# Swapping side chains in a minibinder against a Cellulomonas DUF222 protein

A leucine near the target's amino terminus sat at the heart of the binding site, with arginines and aspartates around it. The target was a DUF222 domain-containing protein from Cellulomonas, and its partner was a 93-residue minibinder. All structures and binding changes described here were computed, and none was measured at the bench.

Target sequence: MTQPDAGRIDLALVRTYLNDHITGASAVAARVLRMSRNPDAGQDAADLERLAAELREERRVHEATARDLGFRLSRWKHLGAALAERVARLKPNGRAAGRSPMTLVLELEVLRSGLEGKRLGWTTLREHAAALDLDAERLDALVARSREQAELVETLHARHRAQAFDAPAAHEGCAAVDRG

Starting binder sequence: LKAKAKRLVKEGVKIAKRIVREEAAEAKRLGLPDDSVETLFYVVARDADGKLLERSKPLKLVAPALTIIKIIKAVRAYGKKQGGVSLDLPLID

Co-folded model of the target and the binder:
């Protein structure tokens, strides 16, 4: 593919783009580890633990890339906050004892979206690797890894979506009658 | 340590300006298009724990992205060679 004349690249726009697309997915490693400890994860706990470790390790690469371009990633927790908000909508009154199988399904959906944003962010940087003096082969590897991670999450979603609307287990210790 | 940091920040600014001039002269000699963009930076010095020791006034660099990246690397390399303090060139919005 013939790369267009990049002309005048604005590094401030590159900074904005990286903050919006890449930091979110890598910032949710702790959340993914917590997903692995959800009893509903079952046989998928190990895959989620591995994914959390991969995302934690990738944060260092993401931060190094930002530094090489002259800036620091400003808010690595943004995707984590978005995920927490979406999950909170599933818990009327905040009770955890009525754990719904839909919680993990929705978490996987938000995670899949974040991984796609990460993949597209690396893909955009890959297109400009020469102009930004970035290692093209490393960026290709990051794109491929993000695709593999997204494929894993989609596989996990397929395994859990069948139970998404199952009624939660009966619950005696909370005032469920006042659910609001 | 602060006196060293102040001296190194001033040297970092000089390095940045020198590279802009040298790369612009080379681009003109080679007939390359002017891909310069105005970007604002600080030159900063930090201690081993990452604590800010000194910061320049805003530094305006009018240069192509590749020149800016070369400057960032050169400023960092200079700070590393001096020891005890790290130098960096953070972008300002």
């Amino acid at each position: 593919m013939t790369q267009p004349d990049a002309g005048r690249i604005d590094l401030a726009l590159v900074r904005t783009y990286l903050n919006d697309h890449i930091t979110g997915a890598s910032a949710v490693a702790a959340r993914v580890l917590r997903m692995s400890r959800n009893p509903d994860a079952g046989q998928d706990a190990a895959d989620l633990e591995r994914l959390a470790a991969e995302l934690r390790e990738e944060r260092r690469v993401h931060e190094a890339t930002a530094r090489d371009l002259g800036f620091r990633l400003s808010r690595w927790k943004h995707l984590g906050a978005a995920l927490a908000e979406r999950v909170a909508r599933l818990k009327p009154n905040g009770r955890a004892a009525g754990r719904s199988p839909m919680t993990l399904v929705l978490e996987l959906e938000v995670l899949r979206s974040g991984l796609e944003g990460k993949r597209l962010g690396w893909t955009t940087l890959r297109e400009h690797a020469a102009a930004l003096d970035l290692d093209a082969e490393r960026l290709d590897a990051l794109v491929a890894r993000s695709r593999e991670q997204a494929e894993l999450v989609e596989t996990l979603h397929a395994r859990h979506r069948a139970q998404a609307f199952d009624a939660p287990a009966a619950h005696e210790g909370c005032a469920a009658v006042d659910r609001g | 340590l602060k006196a060293k940091a102040k001296r190194l920040v001033k040297e970092g600014v000089k390095i940045a300006k020198r590279i802009v001039r040298e790369e612009a002269a080379e681009a003109k000699r080679l007939g390359l298009p002017d891909d310069s963009v105005e970007t604002l930076f600080y030159v900063v010095a930090r201690d081993a724990d990452g604590k800010l020791l000194e910061r320049s006034k805003p530094l305006k660099l009018v240069a192509p992205a590749l020149t800016i990246i070369k400057i960032i690397k050169a400023v960092r390399a200079y700070g590393k060679k001096q020891g005890g303090v790290s130098l960096d060139l953070p972008l300002i919005d």

In the starting model, the binder's helix 2 lay across target Ile9, Leu11, Ala131 and Leu132, with further contacts from strands 1 and 4 and nearby loops. Each design was made from, and compared with, the incumbent, meaning the best binder so far.

## Design 1: p.Ala25Lys

The p.Ala25Lys swap likely left complex formation unaffected. Neither alanine nor lysine at this helix 1 position kept in touch with the target, so the added charge had no evident partner. The starting binder remained the incumbent.

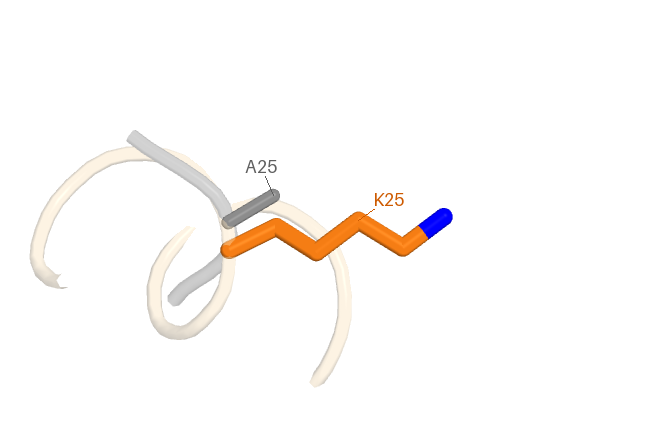
The p.Ala25Lys site, with the old side chain gray and the new one orange; target residues, blue in close-ups, were too distant to draw. In every panel, a dashed line is a polar contact in that particular model; a bond that most other predictions lack is treated as absent in the text.

## Design 2: p.Leu66Val

Following p.Leu66Val, the complex was predicted to be about equally stable. Leucine in helix 2 had rested against target Ala131 and Asp133, whereas the shorter valine formed a main-chain hydrogen bond with Ala131. Binder Leu91 also lost touch with target Leu11. Gains and losses may have balanced, and the swap was not kept.

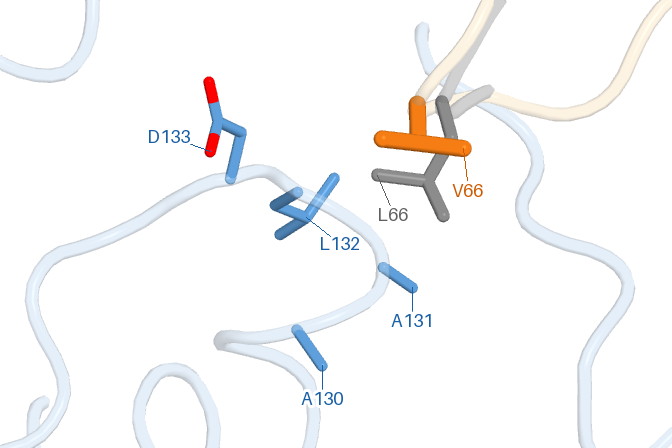
The p.Leu66Val swap beside target Ala130, Ala131, Leu132 and Asp133.

## Design 3: p.Phe41Trp

The p.Phe41Trp variant's predicted affinity rose above the incumbent's. Phenylalanine in strand 1 had made no lasting target contact, but tryptophan reached target Leu11 and Gly70. Binder Ile72 gained contact with target Leu69, while binder Leu91 traded target Leu11 for Phe71. The larger indole ring plausibly filled space that phenylalanine could not. This design became the incumbent.

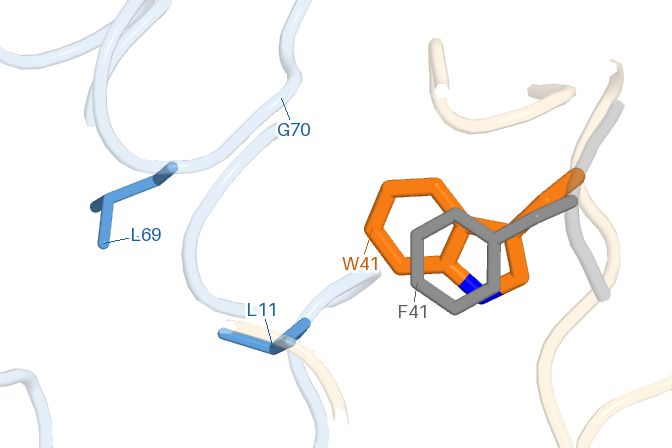
The p.Phe41Trp swap with target Leu11, Leu69 and Gly70.

## Design 4: p.Leu91Thr

With p.Leu91Thr, predicted binding weakened sharply. Leucine in strand 4 had nestled against target Ala12, Arg15 and Phe71, its main chain hydrogen-bonded to that of Gly70. The variant could not be placed reliably on the target, so its contacts were unknown. Threonine, short and polar, was probably a poor filler for this space. Leucine stayed.

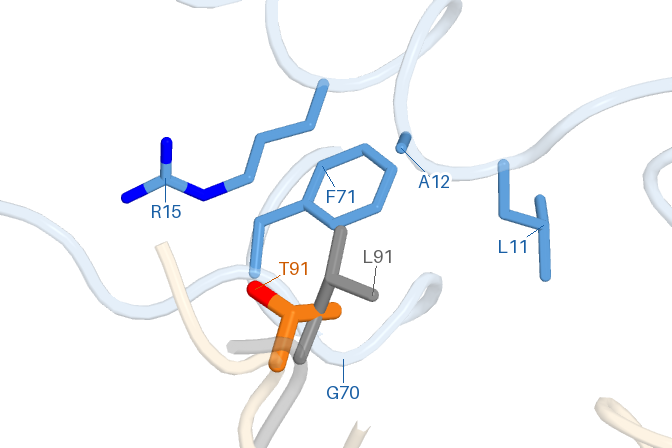
The p.Leu91Thr variant laid onto the earlier pose, with target Leu11, Ala12, Arg15, Gly70 and Phe71.

## Design 5: p.Asp35Asn

The p.Asp35Asn swap was predicted to favor complex formation strongly. Aspartate in the loop before strand 1 had only grazed target Gly7 and Arg8, whereas asparagine settled against both. An acid might seem the natural neighbor for arginine, but this one had formed no salt bridge. A neutral amide sheds water more easily, which may have allowed the closer fit. Asn35 joined Trp41 in the incumbent.

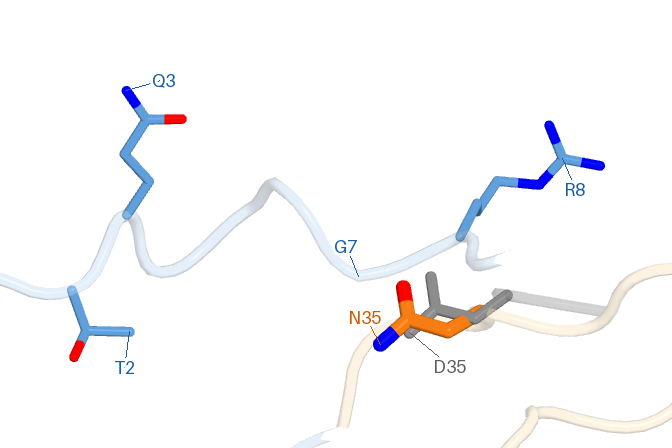
The p.Asp35Asn swap near target Thr2, Gln3, Gly7 and Arg8.

## Design 6: p.Ser36Gln/p.Ala65Val

Following p.Ser36Gln/p.Ala65Val, the modelled complex was far less stable. The backbone of binder Ser36 had hydrogen-bonded to target Arg8, but glutamine in this loop held no contact. In helix 2, alanine had fitted against target Ile9 and Leu11, while valine only brushed them, along with Ala131 and Leu132. Contacts with target Asp10, Ala12 and Asp133 were lost elsewhere. Branched valine may have crowded the helix, although neither swap was tested alone. Both were dropped.

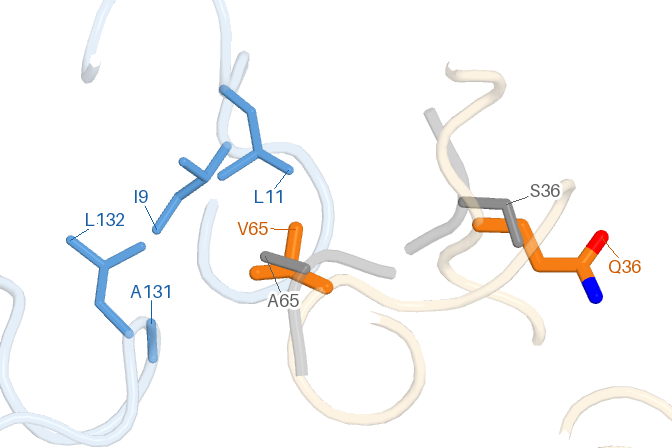
The p.Ser36Gln/p.Ala65Val swaps with target Ile9, Leu11, Ala131 and Leu132.

## Design 7: p.Ala65Lys/p.Asp93Val

The p.Ala65Lys/p.Asp93Val variant's computed affinity sank far below the incumbent's, and no trustworthy arrangement emerged. Lysine put a long, charged chain where alanine had met target Ile9 and Leu11. Valine removed the acidic side chain at the binder's end, which had paired with target Arg15. Either change could have been responsible, and neither was kept.

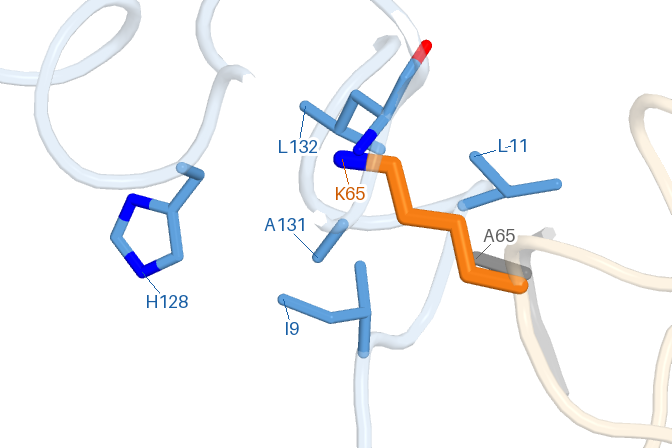
The p.Ala65Lys swap laid onto the earlier pose, with target Ile9, Leu11, His128, Ala131 and Leu132.

## Design 8: p.Asn35Asp/p.Ile69Val

With p.Asn35Asp/p.Ile69Val, modelled binding weakened greatly, and the binder's placement became uncertain. Restoring aspartate beside target Gly7 and Arg8 undid the swap of design 5, which alone might explain the decline. Valine also shortened binder Ile69, which had reached from helix 2 to target Leu69, Leu132 and Asp133, but its share could not be separated. The incumbent stood.

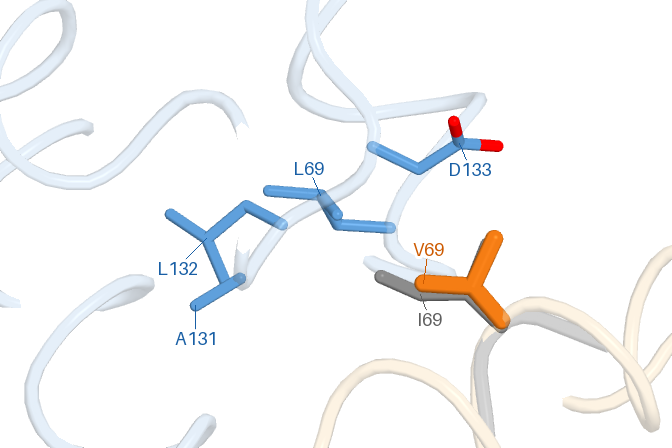
The p.Ile69Val swap laid onto the earlier pose, with target Leu69, Ala131, Leu132 and Asp133.

## Design 9: p.Arg76Tyr

The p.Arg76Tyr swap was predicted to disfavor complex formation heavily. Arginine in helix 2 had hydrogen-bonded to the backbone of target Arg67, and tyrosine found no lasting partner. Binder Ile72 gained target Gly70, while binder Ile69 lost target Asp133. A rigid phenol apparently could not replace arginine's long, flexible hydrogen-bond donor, so arginine stayed.

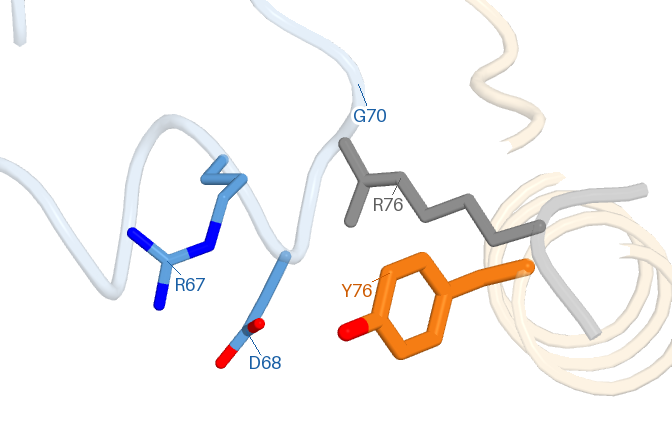
The p.Arg76Tyr swap beside target Arg67, Asp68 and Gly70.

## Design 10: p.Ser36Tyr

Following p.Ser36Tyr, the computed complex was about as stable as before. This loop position gave up its backbone hydrogen bond to target Arg8 and leaned on target Gly7, which binder Asn35 no longer touched. The new packing may have offset those losses. The incumbent kept serine.

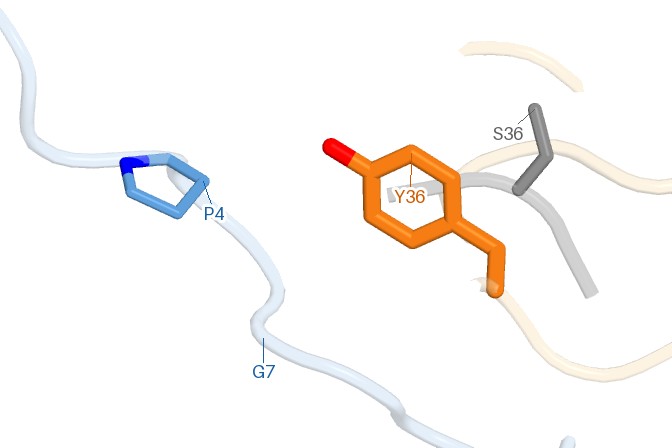
The p.Ser36Tyr swap near target Pro4 and Gly7.

## Design 11: p.Pro90Glu/p.Leu91Met

The p.Pro90Glu/p.Leu91Met variant's expected affinity climbed above the incumbent's. In strand 4, glutamate preserved proline's contact with target Arg72 and added a salt bridge to it. Methionine retained leucine's contacts with target Ala12, Arg15 and Phe71 and the main-chain bond to Gly70, and also reached Leu11. Its flexible, nonpolar chain may have fitted better, but the gain could be assigned only to the pair. Both swaps were carried forward.

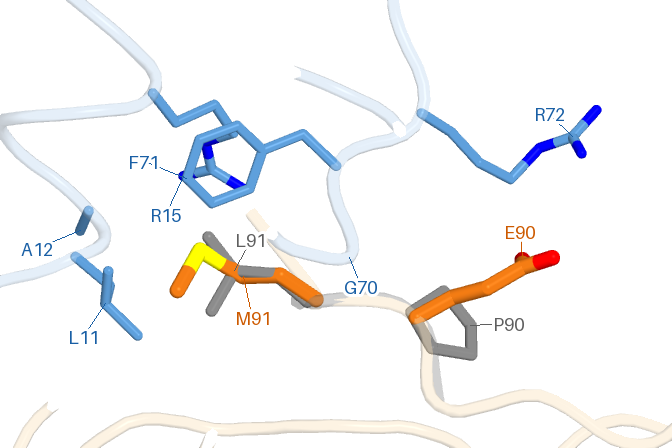
The p.Pro90Glu/p.Leu91Met swaps with target Leu11, Ala12, Arg15, Gly70, Phe71 and Arg72.

## Design 12: p.Asn35Thr

With p.Asn35Thr, predicted binding held steady. Threonine lay against target Gly7 and Arg8 just as asparagine had. Together with the aspartate result, this suggested that the loop favored a small, neutral residue and did not need an amide in particular. Asparagine was retained.

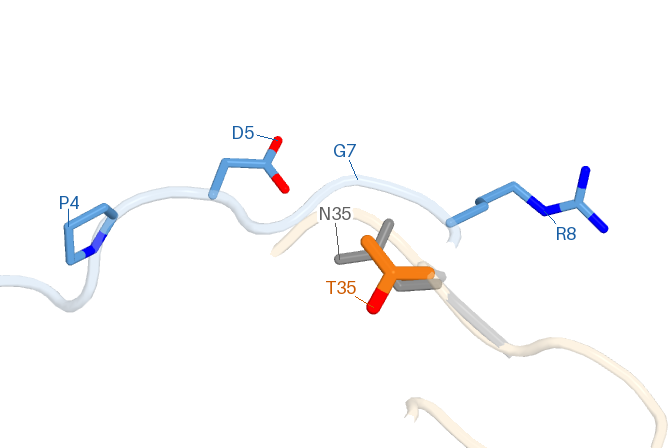
The p.Asn35Thr swap near target Pro4, Asp5, Gly7 and Arg8.

## Design 13: p.Glu90Ile

The p.Glu90Ile swap likely made little difference to complex formation. Isoleucine still touched target Arg72 but could not form the salt bridge. Meanwhile, binder Arg46 no longer sat close to that same positive residue. Either the bridge contributed little, or reduced repulsion compensated for its loss. Glutamate remained in the incumbent.

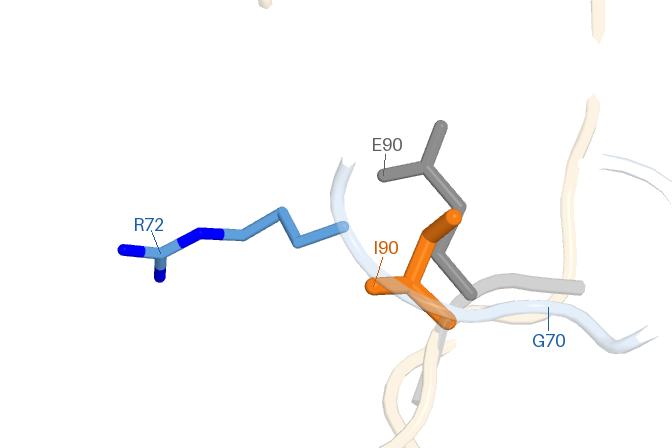
The p.Glu90Ile swap beside target Gly70 and Arg72.

## Design 14: p.Arg46Pro/p.Arg76Ala

Following p.Arg46Pro/p.Arg76Ala, the predicted complex was much less stable. Proline removed the like charge near target Arg72 and scarcely reached that residue, while alanine lost the hydrogen bond to target Arg67's backbone. Binder Ile69 also lost target Asp133, and binder Ile92 lost its backbone hydrogen bond to target Arg15. Removing binder Arg76 echoed design 9, but proline could also have distorted strand 1. The pair was discarded.

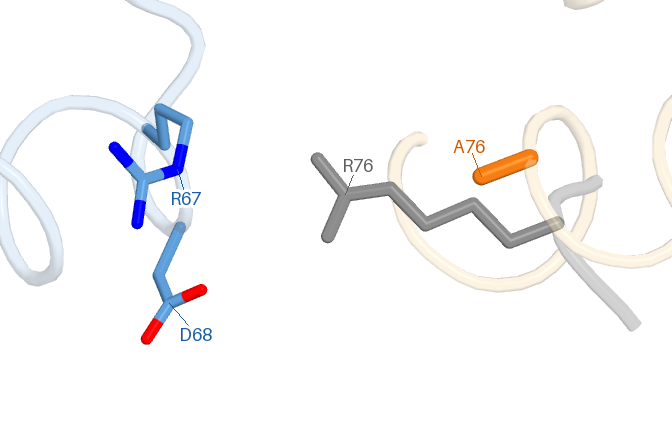
The p.Arg76Ala swap beside target Arg67 and Asp68.

## Design 15: p.Met91Asp

The p.Met91Asp variant's predicted affinity fell far below the incumbent's. Aspartate formed a salt bridge with target Arg15 and a hydrogen bond to target Arg72's backbone, but gave up methionine's packing and its bond to Gly70. Binder Val37, Trp41 and Ile69 also lost target Asp10, Leu11 and Asp133, respectively. As threonine had suggested, this position seemed to need nonpolar bulk, which new polar bonds could not replace. Methionine stayed.

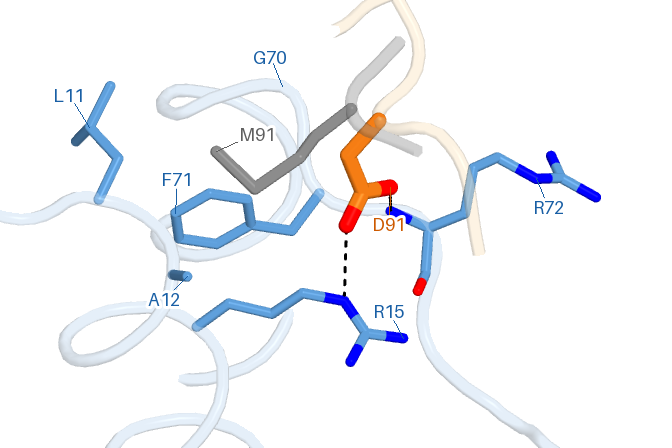
The p.Met91Asp swap with target Leu11, Ala12, Arg15, Gly70, Phe71 and Arg72.

## Design 16: p.Leu89Glu

With p.Leu89Glu, computed binding weakened severely. Both residues at this strand 4 position merely skimmed target Gly70, so direct contacts did not explain the result. Elsewhere, binder Ile69 lost target Asp133 and binder Ile92 lost its bond to target Arg15, hinting at an indirect shift. The swap was rejected.

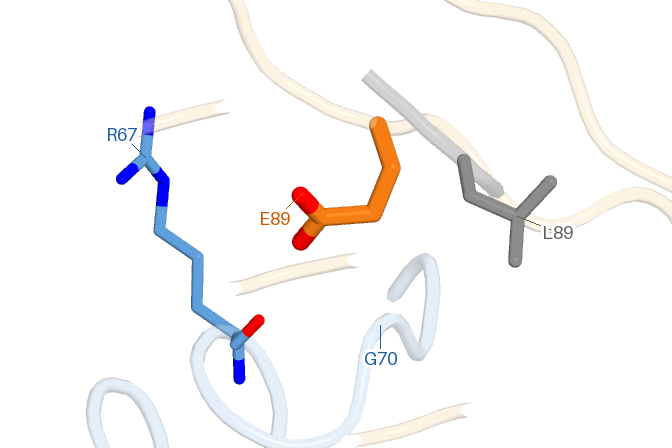
The p.Leu89Glu swap near target Arg67 and Gly70.

## The resulting binder: p.Asp35Asn/p.Phe41Trp/p.Pro90Glu/p.Leu91Met

Design 11 was the best overall. Its interface was modelled with confidence, and its predicted binding far exceeded that of the start.

Final binder sequence: LKAKAKRLVKEGVKIAKRIVREEAAEAKRLGLPDNSVETLWYVVARDADGKLLERSKPLKLVAPALTIIKIIKAVRAYGKKQGGVSLDLEMID

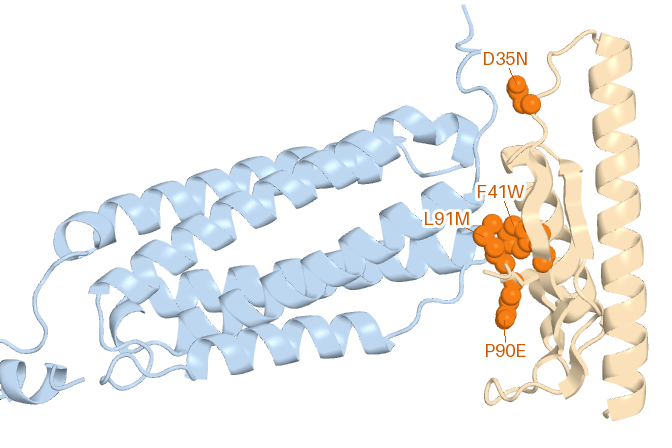
The whole final complex, with the target pale blue, the binder pale orange and side chains that differ from the start as orange spheres.

## What the target wanted from a binder

The predictions favored nonpolar coverage of target Leu11 and its surroundings. That meant tryptophan at binder position 41 and a sizeable hydrophobic chain, methionine or leucine, at 91, with its main chain bonded to target Gly70. Binder Ala65, Ile68, Ile69 and Ile72 extended this surface, although the case for keeping 65 small and 69 as isoleucine rested on paired swaps.

Around that core, the models favored neutral asparagine or threonine at binder position 35, arginine at 76 to reach the target backbone, and leucine over glutamate at 89. Binder positions 25, 36, 66 and 90 tolerated the single swaps tried.

The predictions argued against short polar residues at binder position 91, acids at 35 or 89, and removal of Arg76. Although the site was rich in arginine, close packing and backbone hydrogen bonds appeared to be better guides than simply adding opposite charge.